Nanobody mutations against a PadR family regulator

The surface covered by this nanobody consisted mainly of a helix, with exposed tyrosine and methionine side chains, and the glycine-containing loop that follows it. It belongs to a PadR family DNA-binding transcriptional regulator from Bacillota. All structures and binding changes described here were computed, and experiments would be needed to confirm them.

Target sequence: MPKVQESPLTETAFLILLAMYKPNHGYGVMQFVMEKTKGRVVFGPGTLYGAINNLAKKGWIKALPAESGERKKEYIITDLGRLQVEAEMKRLREVYRIGEEILKNKGVEIDEKI

Starting nanobody: EVQLLESGGGEVQPGGSLRLSCAASGFTLSQSIMSWYRQAPGKQREWVSVILPDGTTFYAESVKGRFTISRDNAKNTLYLQMSSLRAEDTAVYYCAKTDSDTVVNIKYWGQGTLVTVKP

The two are predicted to dock like this:
Amino acid sequence: MPKVQESPLTETAFLILLAMYKPNHGYGVMQFVMEKTKGRVVFGPGTLYGAINNLAKKGWIKALPAESGERKKEYIITDLGRLQVEAEMKRLREVYRIGEEILKNKGVEIDEKI
Amino acid sequence: EVQLLESGGGEVQPGGSLRLSCAASGFTLSQSIMSWYRQAPGKQREWVSVILPDGTTFYAESVKGRFTISRDNAKNTLYLQMSSLRAEDTAVYYCAKTDSDTVVNIKYWGQGTLVTVKP
């Protein structure tokens, strides 16, 4: 059974995986990421498809079978991909808690809007 | 040297229309990912629209159906046609260019043009 990756996910990989919790294609991923990050993250088409191909090679997403006449290739996250996302969420929560503790002890307020 | 110069802002009544322009120099606009952003007083800057080199466009939900992004490649100019304007559209509007086609981060910003929708 392939193991969860030990290093952090890139923001790109993480966001694409999240966009693929339901069947999705490249332009749908672009819209999802732009809306969720309020345009802070914008993919070029080459960057997006390169990242999708890499995630598929790792087995974290899979291409869905095309129906007759399909023009756009859809993908969905796999069980292994979900494990990567869940591990990354746990890592981010830990790092956030460390940062929050240190900054509050120094009187720095953390923006509550997420 | 990459330069972006917005124009076309002004005062308008609710329900009115306005066209913003962004004159680009130092790069070929049609080969870049080009965007509009806006910032209302006291608010964080927010995405409005983007056009990709292949002509595909995306819009923030708050402006979809009311705003249209376009470009004139011969003039190296980006446009934002705004219609059905509302008070919440009052903001400084910015033109933006990504750093490269393969790594998408907003690096180049214009100076902004103010749009005011009167009460």

Residues are numbered sequentially along each chain, without an antibody numbering scheme. At the start, the binder's CDR2 lay along the target helix: Val50 met Met34, Leu52 met Met30, Asp54 and Thr56 engaged Tyr27, the Tyr59 backbone hydrogen-bonded to Gln31, and Phe58 spanned all four of those target residues. In the framework, Tyr37 and Trp47 hydrogen-bonded to the target backbone at Gly39 and Lys38, respectively, while Glu61 rested against target Glu35. Each step mutated the parent sequence, meaning the best design up to that point, and was compared with it.

With F58A+Y59F+V104I, computed binding went down sharply. No reliable pose emerged, so the new contacts were unknown. Alanine removed the ring that had covered target Tyr27, Met30, Gln31 and Met34. That loss was a plausible cause, since binder Tyr59 had bonded through its backbone and Val104 in CDR3 had lacked a consistent contact, but the mutations were not separated.

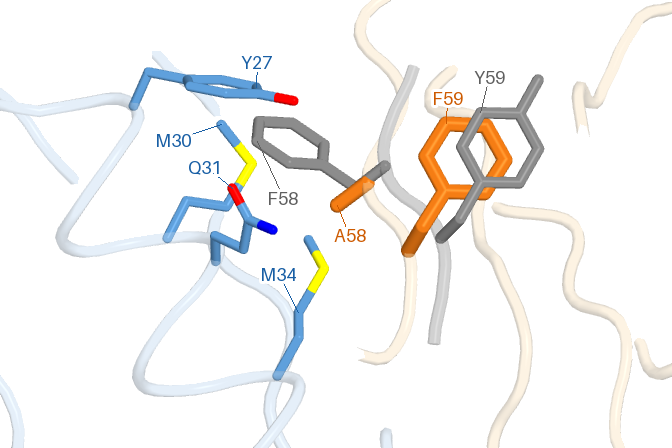
F58A+Y59F near target Tyr27, Met30, Gln31 and Met34, with old side chains gray, new ones orange and target residues blue. These views use one predicted model apiece and draw its polar contacts as dashes; some don't hold up in repeat predictions, and the text doesn't count them.

I33Q+F58E+V104Y was also expected to be a much weaker binder, and it could not be placed with confidence. Binder Ile33, in CDR1, had only grazed target Val42, Phe43 and Gly44. Glutamate at 58 would bring a charge to a largely nonpolar patch, a likely mismatch, although either companion mutation could have contributed.

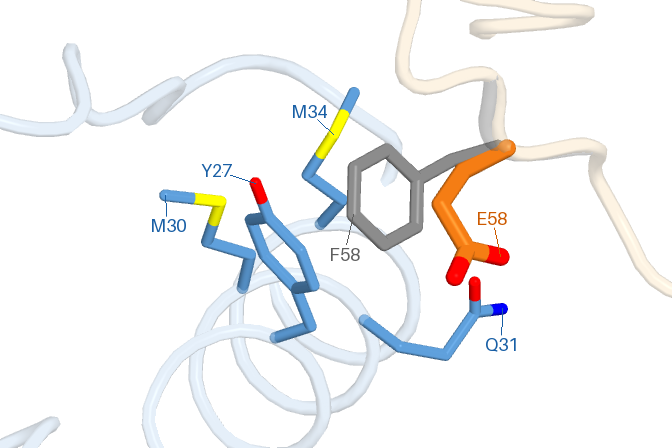
F58E, with the variant laid onto the earlier pose, beside target Tyr27, Met30, Gln31 and Met34.

D54W alone sent computed binding far down. Binder Asp54 had hydrogen-bonded to target Tyr27, and the variant had no dependable pose. Losing that acceptor, having to accommodate a bulky indole in CDR2, or both could explain the result.

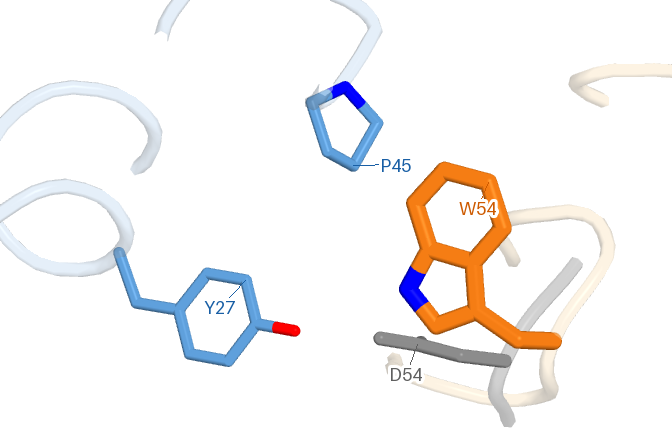
D54W with target Tyr27 and Pro45.

T102A left computed binding about level, and the starting design remained the parent sequence. The CDR3 threonine had no regular partner, while alanine brushed target Val42 and Gly44, and neighboring binder Val103 settled against target Phe43. These additions brought no clear benefit.

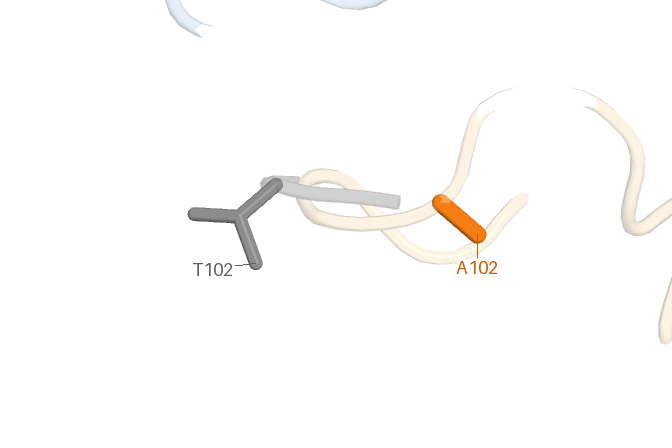
T102A, with the old binder laid onto the new pose and no target residue close enough to draw.

F58L drove computed binding up by a large margin and became the parent sequence. Where phenylalanine had spread across the helix, leucine contacted only target Met30. Meanwhile CDR3 engaged the target loop: binder Thr98 lay against Val42, and binder Ser100 and Asn105 hydrogen-bonded to the backbones of Gly44 and Val42, respectively. The smaller hydrophobic side chain may have kept a hold on the helix while letting the nanobody settle closer to the loop.

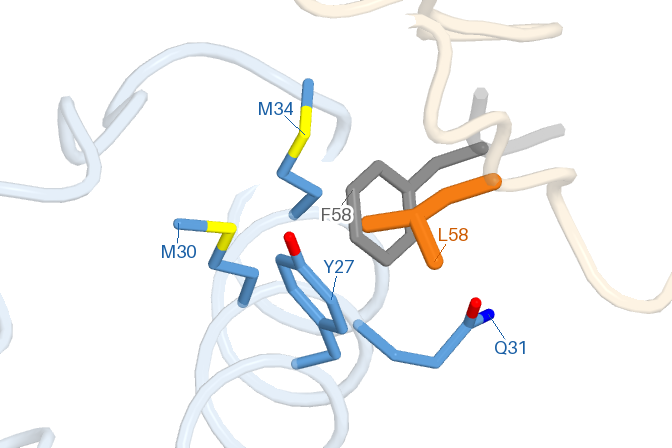
F58L beside target Tyr27, Met30, Gln31 and Met34.

On this new parent sequence, L52W+T56Y+N105M lowered computed binding. Trp52 kept target Met30, reached Pro45 and bonded to the Phe43 backbone. However, Tyr56 lacked threonine's hydrogen bond to target Tyr27, and Met105 lacked asparagine's to the Val42 backbone. Binder Ser100 and Lys107 also lost their bonds to the target backbone at Gly44 and Arg40. The polar losses apparently outweighed the tryptophan's gains.

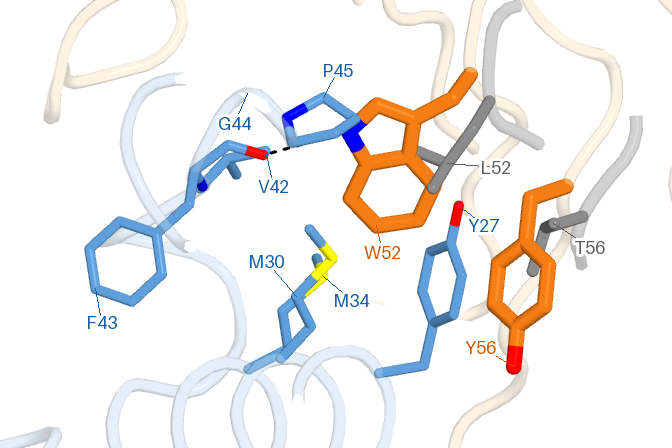
L52W+T56Y among target residues including Tyr27, Met30, Phe43 and Pro45.

A weaker binder was expected from T56G+V103S+N105S. Ser103 gained a hydrogen bond to target Thr12 and contact with Phe43, but Gly56 all but let go of target Tyr27, and Ser105 traded the bond to target Val42 for a faint contact with Arg40. The bonds from binder Ser100 to Gly44 and Lys107 to Arg40 vanished again, suggesting that the CDR3 contacts depended on one another.

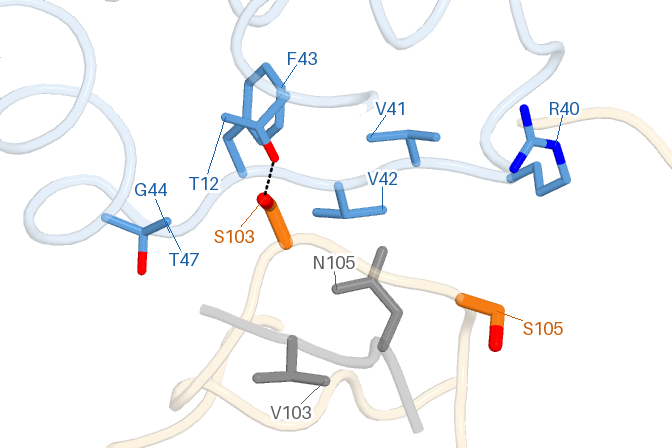
V103S+N105S with target Thr12, Arg40, Val42, Phe43 and their neighbors.

Computed binding went down with I33Y+V50L+T56Y. Binder position 33 moved from target Val42 to Gly44 and Pro45, Leu50 made poorer contact with target Met34 than valine had, and Tyr56 touched target Tyr27 without a hydrogen bond. Binder Ser100 released Gly44 and Asn105 released Val42. Enlarging these side chains together may have disturbed the fit along the loop.

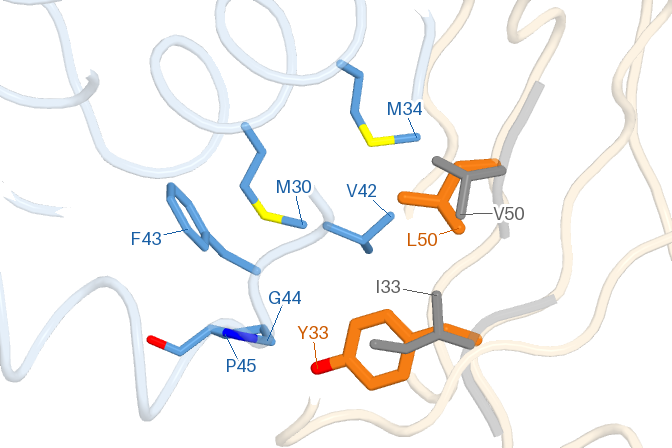
I33Y+V50L near target residues including Met34, Val42, Gly44 and Pro45.

L52I+L58Y+N105Y was expected to be a far weaker binder. Tyr58 covered the helix much as phenylalanine had, Ile52 moved from target Met30 to Pro45, and Tyr105 found no lasting partner. The nanobody shifted, gaining hydrogen bonds to target Tyr27 and Gly44 but losing framework contacts with Lys38 and Gly39, and binder Glu61 approached the similarly charged target Glu35. This fitted a preference for leucine over a ring at 58, without isolating it.

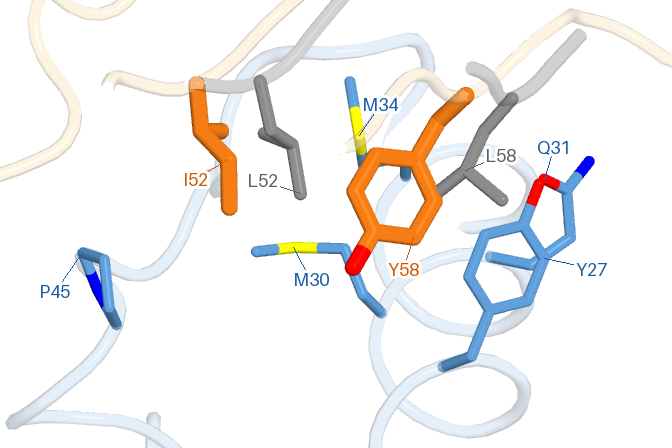
L52I+L58Y with target Tyr27, Met30, Gln31, Met34 and Pro45.

N105T by itself brought computed binding down. Asparagine had touched target Val42 and bonded to its backbone, whereas threonine made no persistent contact. Binder Ser100 and Lys107 lost their bonds to target Gly44 and Arg40, and Trp47 lost its packing against target Lys38. In this background, the shorter side chain seemed unable to hold CDR3 against the loop.

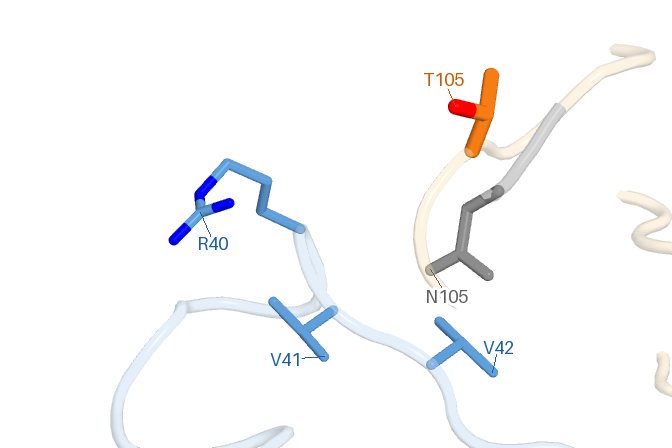
N105T beside target Arg40, Val41 and Val42.

After L52N+T98H+S100E, computed binding fell steeply. His98 preserved the contact with target Val42, but polar Asn52 left target Met30 for Pro45, and Glu100 lost serine's bonds to the target backbone at Val42 and Gly44. Binder Asp54 also released target Tyr27. New contacts from binder Val103 apparently could not offset losses on both helix and loop.

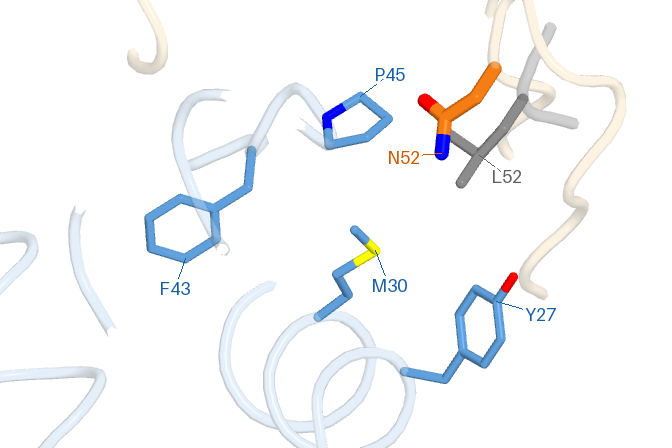
L52N with target Tyr27, Met30, Phe43 and Pro45.

V103G+N105T+K107H was expected to be a stronger binder, and all three mutations joined F58L in the parent sequence. This time Thr105 bonded to the backbone of target Val42 and nestled against Val41 and Val42. His107 kept lysine's bonds to the target backbone at Gly39 and Arg40, and Gly103 skimmed target Thr12. Since N105T alone had been unfavorable, its neighbors evidently mattered. Glycine's flexibility or histidine's shape may have helped seat the threonine, but no variant distinguished them.

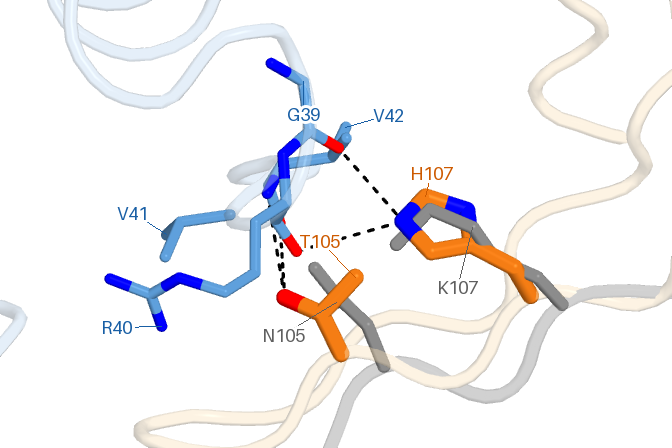
N105T+K107H along target Gly39, Arg40, Val41 and Val42.

The I33L+L58I+S100K step took computed binding down. Leu33 loosened its contact with target Val42, and Lys100 kept the bond to that residue's backbone but lost the one to Gly44. Ile58 spread onto target Tyr27 and Gln31, and nearby binder residues gained helix contacts, while binder Leu52 and Asp54 parted from Tyr27. Broader contact around position 58 again accompanied a poorer prediction.

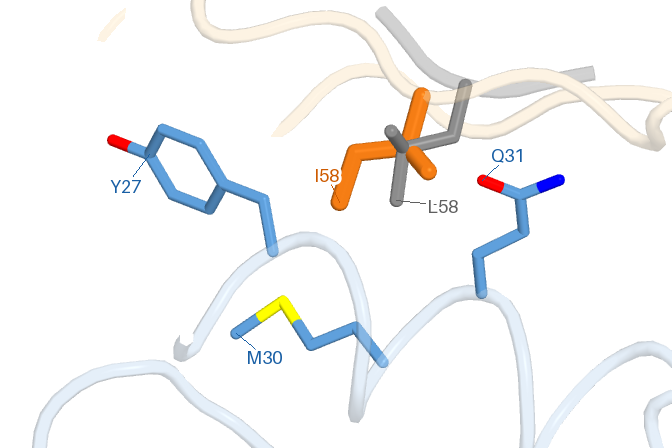
L58I beside target Tyr27, Met30 and Gln31.

T102A, applied to the updated parent sequence, made essentially no difference to computed binding and was not kept. Threonine and alanine both made only glancing contact with target Thr47, consistent with a peripheral position.

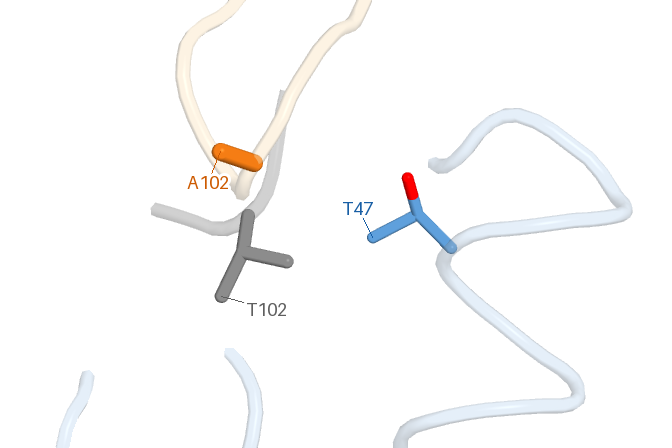
T102A near target Thr47.

D54P+T56I+S100G produced a large drop in computed binding. Pro54 still touched target Tyr27 and Ile56 moved to target Gln31, but neither side chain could replace the former hydrogen bonds to Tyr27. Gly100 lost the bonds to the target loop and only grazed target Tyr49. Removing polar groups from both regions at once was the likely cost.

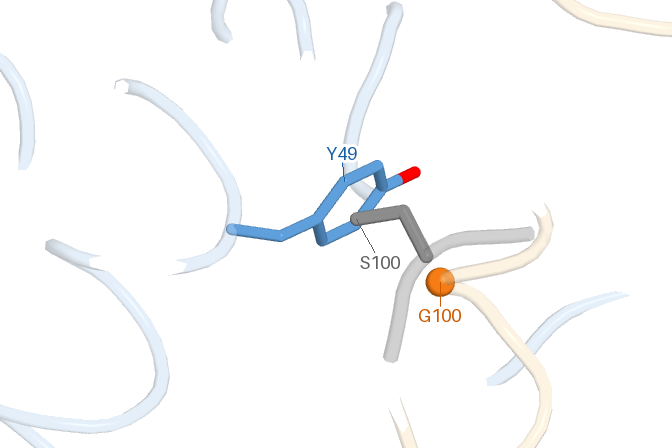
S100G, with the old binder laid onto the new pose, near target Tyr49.

Computed binding held roughly steady with V104I, so the parent sequence stayed as it was. Neither side chain consistently reached the target, which presumably left the extra carbon nothing to contribute.

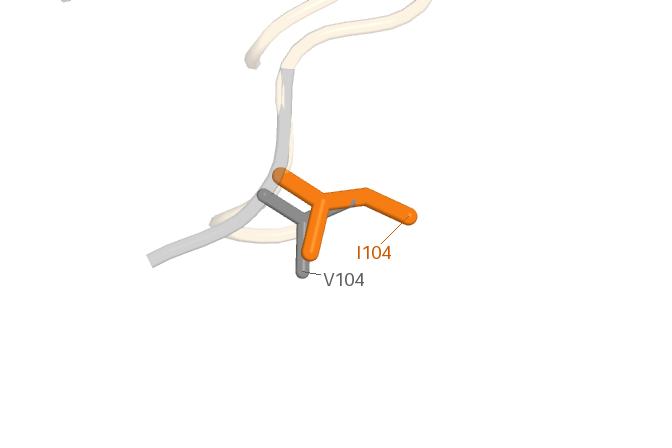
V104I, with no target residue close enough to draw.

L52K was expected to make a much weaker binder. Leucine had lain against target Tyr27 and Met30, while lysine kept only Met30. Binder Asp54 lost its bond to Tyr27, and Trp47 exchanged packing at target Gln31 for Lys38. A long, charged side chain probably suited this nonpolar patch poorly and unsettled the adjacent hydrogen bond.

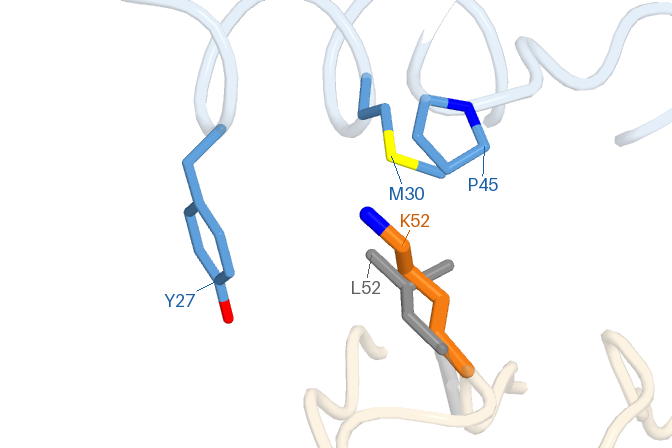
L52K with target Tyr27, Met30 and Pro45.

L52V+Y59T+S100Q gave about the same computed binding and was not carried forward. Val52 retained target Tyr27 and Met30 and added Pro45, while Thr59 preserved the main-chain bond to target Gln31. Gln100 kept serine's bonds to the loop and also reached target Phe43 and Thr47, though binder Thr56 lost its bond to Tyr27. Each mutation may have been tolerated, or gains and losses may have canceled.

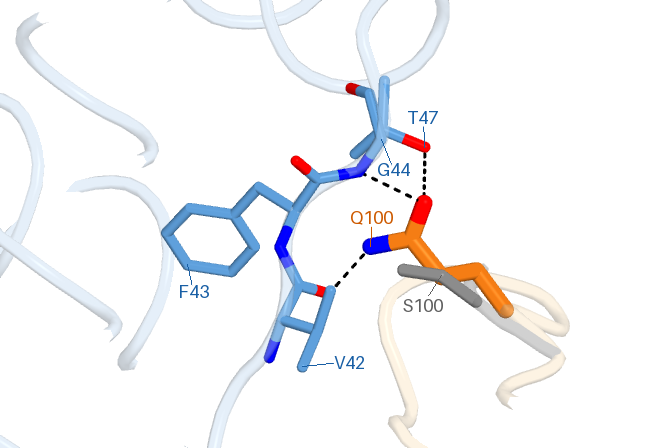
S100Q beside target Val42, Phe43, Gly44 and Thr47.

With L52V+Y59T+T98W, computed binding went far down. Thr98 had touched only target Val42, whereas tryptophan stretched from Gly39 to Val42. Binder Glu46 lost contact with target Lys38, and Trp47 lost its backbone bond there. Thr59 held its bond, but Val52 now met only target Pro45. The previous step shared two of these mutations, pointing to crowding by tryptophan, although it had also carried S100Q.

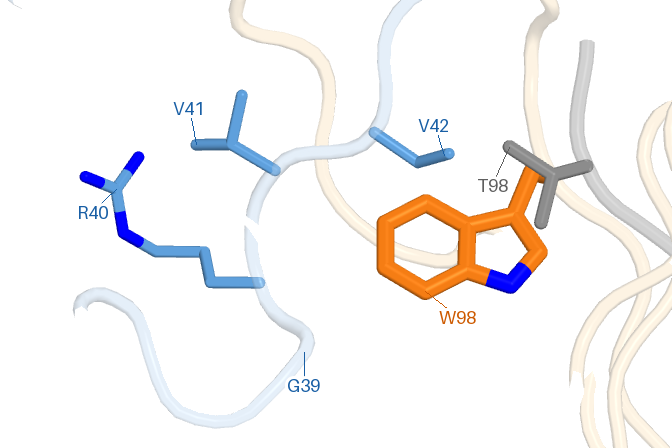
T98W along target Gly39, Arg40, Val41 and Val42.

The best design overall was F58L+V103G+N105T+K107H. It was expected to be a much stronger binder than the starting nanobody, and its interface was predicted with moderate confidence.

Final nanobody: EVQLLESGGGEVQPGGSLRLSCAASGFTLSQSIMSWYRQAPGKQREWVSVILPDGTTLYAESVKGRFTISRDNAKNTLYLQMSSLRAEDTAVYYCAKTDSDTGVTIHYWGQGTLVTVKP

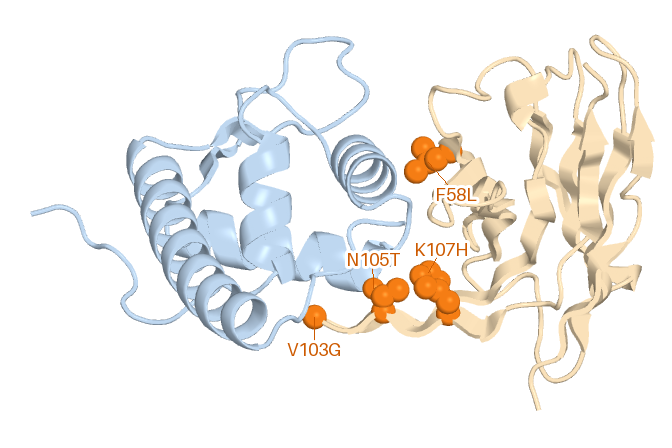
The whole final complex, with the target pale blue, the binder pale orange and side chains that differ from the start as orange spheres.

Against this target, the predictions favored a binder that held the helix and the loop together. On the helix, they favored modest aliphatic side chains: binder Leu58 on target Met30, leucine or perhaps valine at 52 across target Tyr27 and Met30, and the retained Val50 on target Met34. Beside these, binder Asp54 and Thr56 supplied small polar partners for Tyr27. The unmutated framework residues Tyr37, Glu46 and Trp47 held the target around Lys38 and Gly39.

Along the loop, the predictions favored side chains able to hydrogen-bond to the target backbone from Gly39 to Gly44: serine or possibly glutamine at binder position 100, and Thr105 with His107 in the company of Gly103. Compact Thr98 and Ile33 covered target Val42, while conservative mutations at binder positions 102 and 104 offered nothing. The clearest things to avoid were lysine at 52, tryptophan at 54, a return to phenylalanine at 58 and N105T on its own. Combined mutations also argued, less directly, against alanine, glutamate or tyrosine at 58, loss of threonine at 56 and bulk at 98. Extra contact at one position generally did not improve computed binding when it cost hydrogen bonds elsewhere.